A nanobody against a RelE/ParE family toxin

The binder covers a largely helical surface near the N-terminus of a type II toxin-antitoxin system RelE/ParE family toxin from Actinomycetes, where hydrophobic side chains lie among acidic ones.

Target sequence: MELEPEVRDWLEQLPTERFATAAFYIDLLAEQGPLLSEPYTRQLDRKLRELRFHLDRQAVRVTYWIASGRRIVLLTVFVKTRRREDHAIERARRALAR

Starting nanobody (VHH): QVQLVESGGGLVQAGDSLTLSCAASGRTDIIRVMGWFRQHPGKEREFVASIPDIGDITYYADSVKGRFTISRDDVKNMVYLQMNSLKPEDTAVYYCAAKLLWRGVIEAESYNYWGQGTQVTVSS

Numbering runs sequentially along each chain, without an antibody scheme. Binder positions 27–32 lie in CDR1 and 100–113 in CDR3. Every structure is computed, and every effect comes from comparing predicted interfaces, with nothing measured. Each variant is made from and compared with the incumbent, the best design so far.

1. W102→N and S110→W. W102 hydrogen-bonds through its backbone to the target's D27, and S110 grazes the target's M1. By the model's reckoning, this variant is a weaker binder than the starting design. It cannot be placed reliably, and neither substitution can be singled out.

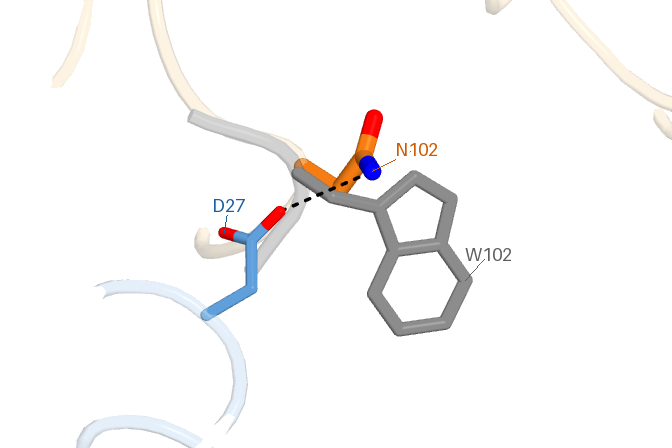
W102→N beside the target's D27, with the old side chain gray, the new one orange and target residues blue. Only one of the repeated predictions is pictured each time, with dashes for its possible hydrogen bonds; only those that persist from model to model count as bonds in the text.

2. D29→S and S110→G. D29 lies against the target's T16 and hydrogen-bonds to it, while S110 skims the target's M1. The pair produces looser predicted binding, with no dependable pose. Serine may be too short to reach T16, but the glycine could also be responsible.

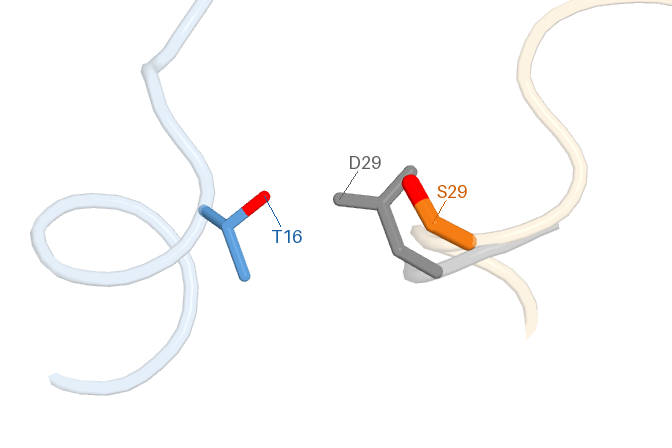
D29→S beside the target's T16.

3. R27→S and R32→N. R27 hydrogen-bonds to the backbone of the target's E12 and L14, and R32 brushes the target's F19, A20 and A23. These substitutions severely compromise predicted affinity, and the placement is uncertain. Arginine suits the exposed carbonyls at a helix end, so losing R27 may matter, though R32 goes too.

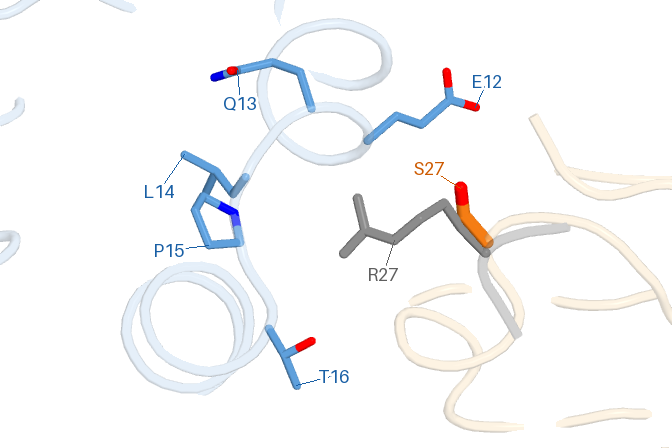
R27→S near the target's E12, L14 and T16, with the variant laid onto the earlier design's pose.

4. L101→F and E109→L. L101 rests on the target's M1, L3, A23, I26 and D27, and E109 only just reaches the target's E2. The modelled interaction is strengthened, and this variant becomes the incumbent. F101 trades the D27 contact for the target's L11, and L109 settles against E2. The ring probably fills the hydrophobic patch better, and leucine removes a negative charge beside a glutamate. Either or both could supply the gain.

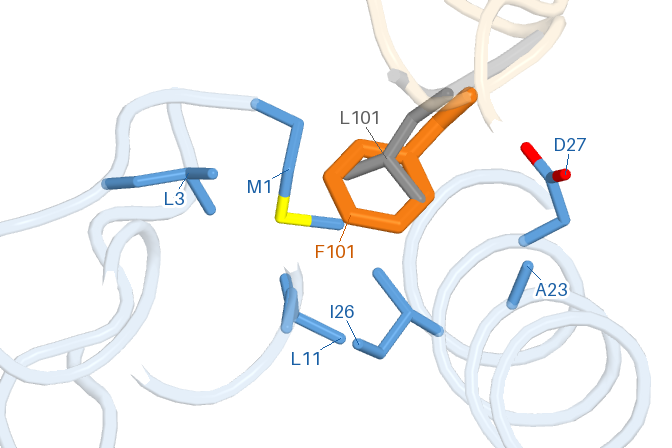
L101→F among the target's M1, L3, L11, A23, I26 and D27.

5. R27→K and I30→Y. R27 bonds to the target's backbone at E12 and L14, and I30 sits against the target's E12 and F19. The model rates this a far weaker binder and finds no trustworthy pose. Lysine may not reproduce arginine's spread of hydrogen bonds, or tyrosine may crowd the site.

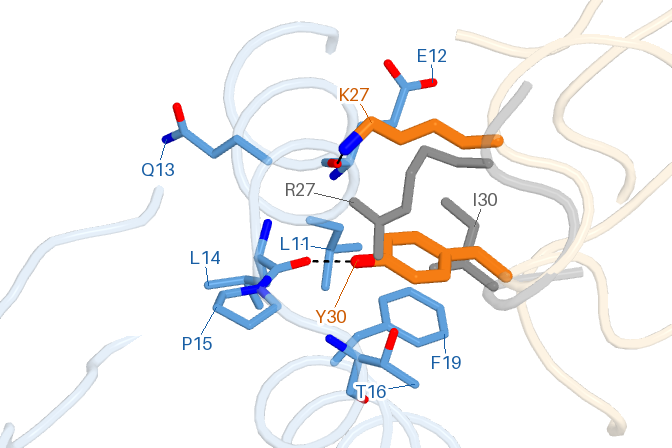
I30→Y and R27→K near the target's E12, L14 and F19.

6. R103→S. R103 makes a backbone hydrogen bond to the target's D27 and lies across the target's A30 and E31. Serine gives roughly equivalent predicted binding, and the incumbent stays. S103 keeps the backbone bond and adds another hydrogen bond to D27, which may offset the lost packing.

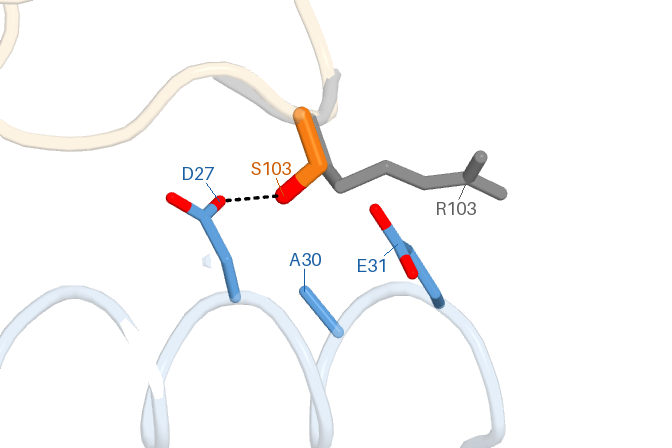
R103→S beside the target's D27, A30 and E31.

7. R27→K and R32→L. R27 engages the target's backbone at E12 and L14, and in the incumbent R32 leans on the target's F19. The pair sharply compromises computed affinity and leaves the pose unresolved. R27→K has now fared badly with two different partners, suggesting that charge alone is insufficient there, although it is not isolated.

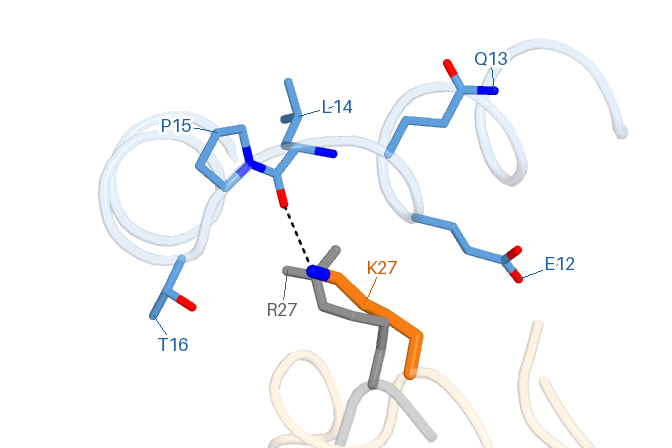
R27→K near the target's E12, L14 and T16.

8. N112→Y. N112 makes glancing contact with the target's L3 and R8. The predicted interaction is weakened. Y112 meets L3 and hydrogen-bonds to the backbone of the target's M1, but the binder's L100 loses the target's L11, and its L109 loses the target's E2. The bulky ring seems to win its contacts by displacing others.

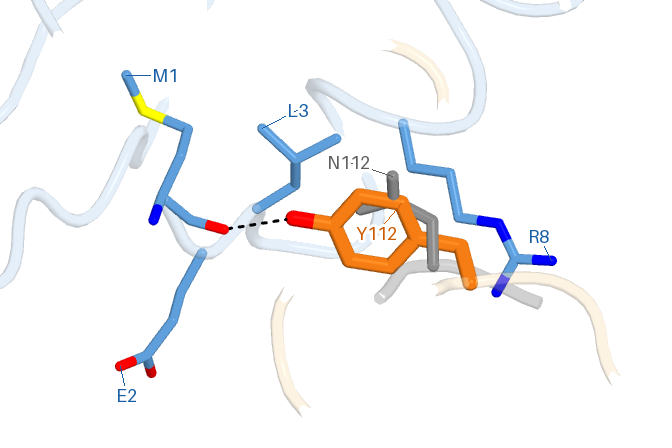
N112→Y near the target's M1, E2, L3 and R8.

9. L100→F. L100 starts out contacting the target's L11 and F19, flanked by other hydrophobic residues. By the model's reckoning, the variant is a stronger binder, and it becomes the incumbent. F100 keeps both contacts and adds the target's L3, R8 and E12. The larger ring likely fills space that leucine leaves open.

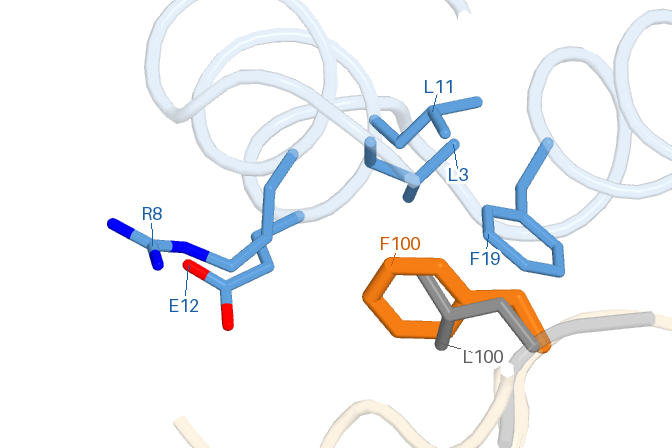
L100→F among the target's L3, R8, L11, E12 and F19.

10. F101→Q. F101 nests among the target's M1, L3, L11, A23 and I26. Glutamine produces much looser predicted binding, without a credible pose. A polar amide is probably a poor match for these five nonpolar side chains.

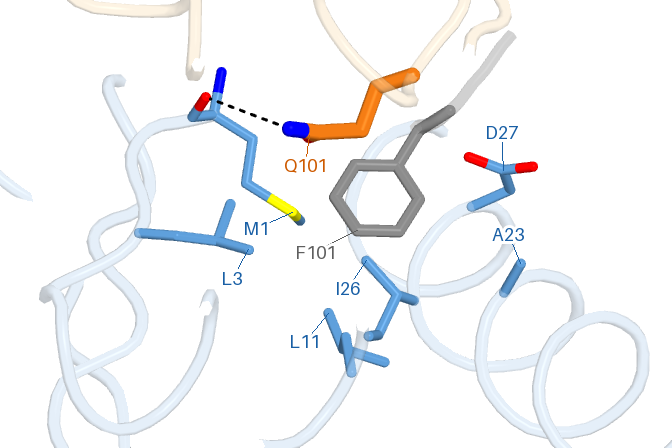
F101→Q among the target's M1, L3, L11, A23 and I26.

11. R27→Q and F101→S. R27 holds the target's backbone at E12 and L14, and F101 occupies the hydrophobic patch. Together the substitutions heavily compromise expected affinity, and no reliable complex emerges. Given variant 10, a small polar residue at 101 could explain this alone, so little is learned about position 27.

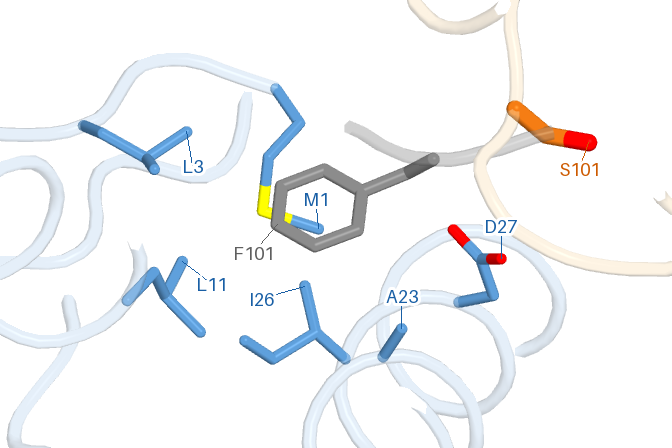
F101→S among the target's M1, L3, L11, A23 and I26.

12. W102→Y and S110→I. W102 now rests against the target's D27 as well as bonding to it through the backbone, and S110 grazes the target's M1. The modelled interaction is greatly weakened. The binder adopts a different pose, in which Y102 only brushes the target's F19 and I110 has no consistent contact. Either substitution might disturb the shape of CDR3.

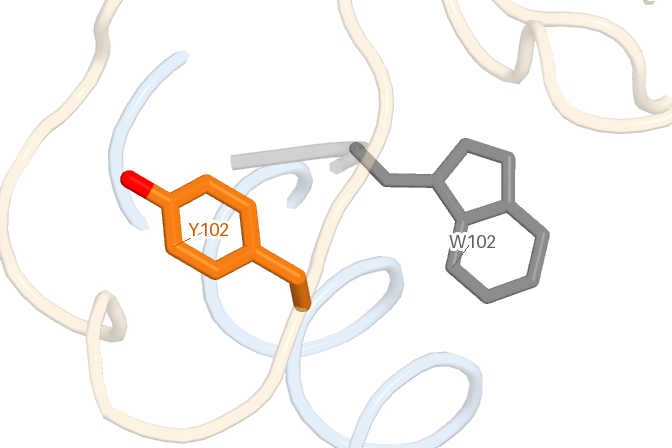
W102→Y with the old binder laid onto the new pose, where no target residue is close enough to draw.

13. D29→T and W102→N. D29 contacts and hydrogen-bonds to the target's T16, and W102 does likewise with the target's D27, bonding through its backbone. The model makes this a much weaker binder, with doubtful placement. Contacts in both loops are at stake, and their shares cannot be separated.

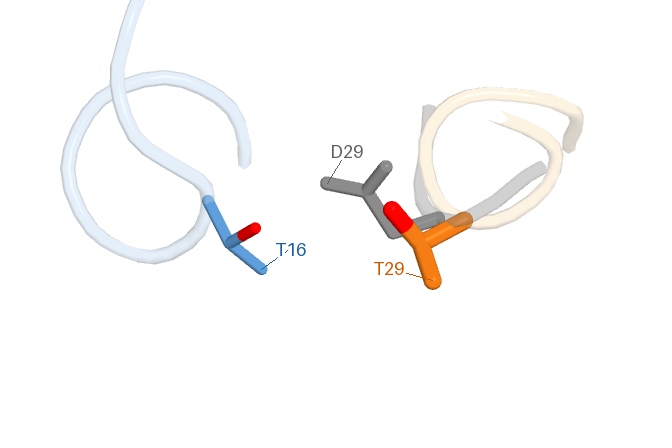
D29→T beside the target's T16.

14. L109→E. L109 lies against the target's E2, and this substitution restores the starting residue. It produces looser predicted binding. E109 still contacts E2, so repulsion between like charges is a plausible cause. This suggests that leucine contributes to the gain in variant 4.

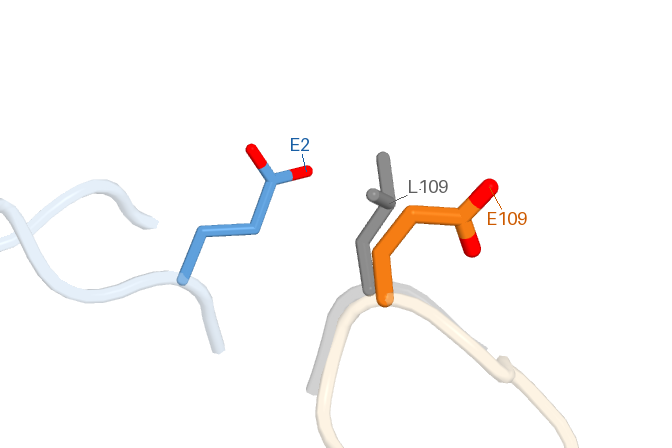
L109→E beside the target's E2.

15. N112→Q. In this incumbent, N112 only skims the target's L3. The substitution boosts predicted affinity and is carried forward. Q112 sits against L3 and forms a hydrogen bond, involving backbone, with the target's R8. One extra methylene apparently supplies reach without the disruption seen with tyrosine.

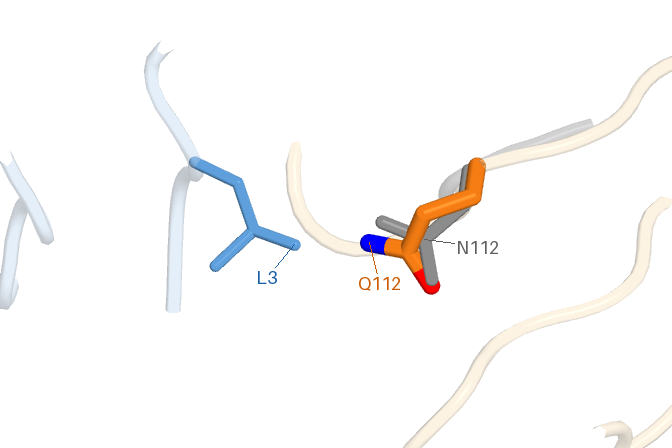
N112→Q beside the target's L3.

16. F101→L and L109→G. F101 contacts the target's M1, L3, L11, A23 and I26, and L109 contacts the target's E2. The computed interaction is greatly weakened. L101 reaches only A23, I26 and D27 of the target, and G109 hardly meets M1 and E2. The binder also loses W102's packing on D27, R103's backbone bond to D27 and Q112's contact with L3. Shrinking both side chains seems to loosen CDR3 broadly.

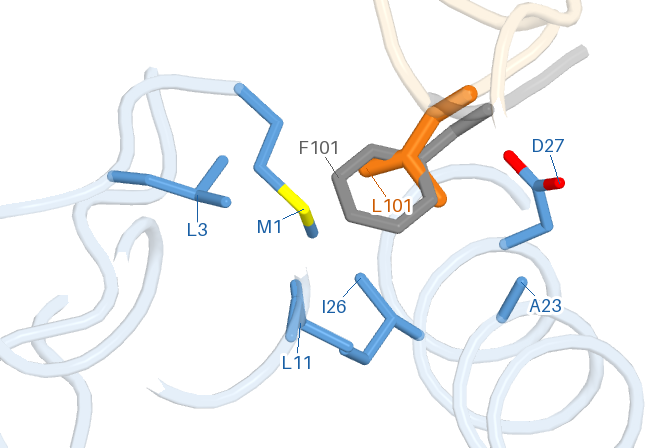
F101→L among the target's M1, L3, L11, A23, I26 and D27.

17. S110→G. S110 has only marginal contact with the target's M1. The model predicts a far weaker binder. The pose shifts, leaving G110 faintly touching the target's D27. So little direct contact does not explain the loss, and serine may instead support the loop's conformation. That would fit variants 1, 2 and 12, which also replace it.

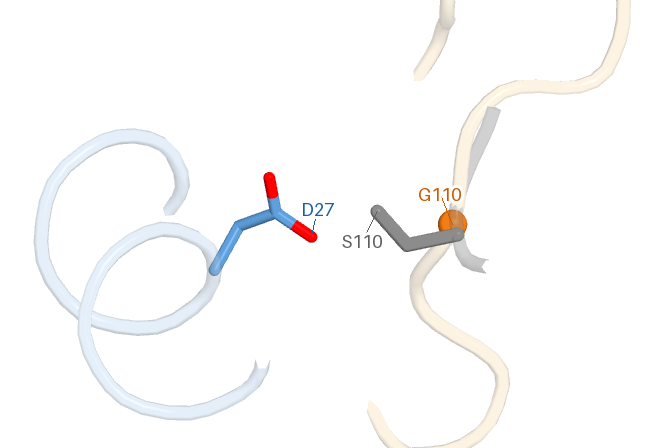
S110→G near the target's D27, with the old binder laid onto the new pose.

The best design overall is variant 15, carrying L100→F, L101→F, E109→L and N112→Q. It is predicted to bind far better than the start, and its modelled interface is moderately confident.

Final sequence: QVQLVESGGGLVQAGDSLTLSCAASGRTDIIRVMGWFRQHPGKEREFVASIPDIGDITYYADSVKGRFTISRDDVKNMVYLQMNSLKPEDTAVYYCAAKFFWRGVIEALSYQYWGQGTQVTVSS

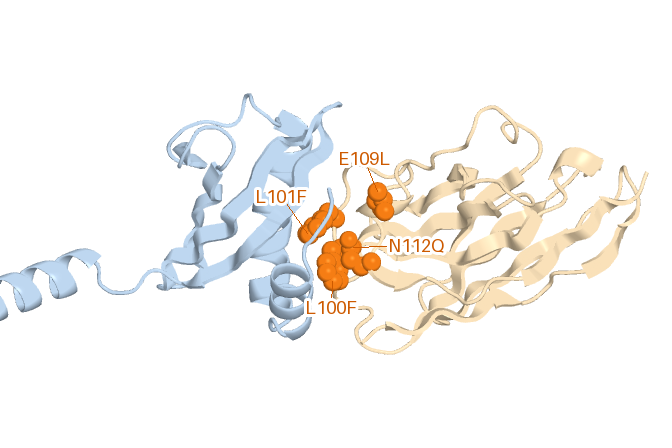
The final complex, with the target pale blue, the binder pale orange and side chains that differ from the start shown as orange spheres.

The predictions favor phenylalanines at binder positions 100 and 101, covering the hydrophobic surface formed by the target's M1, L3, L11, F19, A23 and I26. At its edge they favor leucine over glutamate at 109, beside the target's E2, and glutamine over asparagine or tyrosine at 112, beside the target's L3. Position 103 accepts arginine or serine, both keeping a backbone bond to the target's D27.

They also favor keeping the binder's W102 on the target's D27, and the CDR1 residues R27, D29, I30 and R32 along the target's E12 to F19, although these are only ever changed in pairs. The binder's Y113 bonds to the target's E12 but is untested. The changes to avoid are a polar residue at 101, a negative charge at 109, a bulky ring at 112 and replacement of S110, which appears to matter despite its slight contact.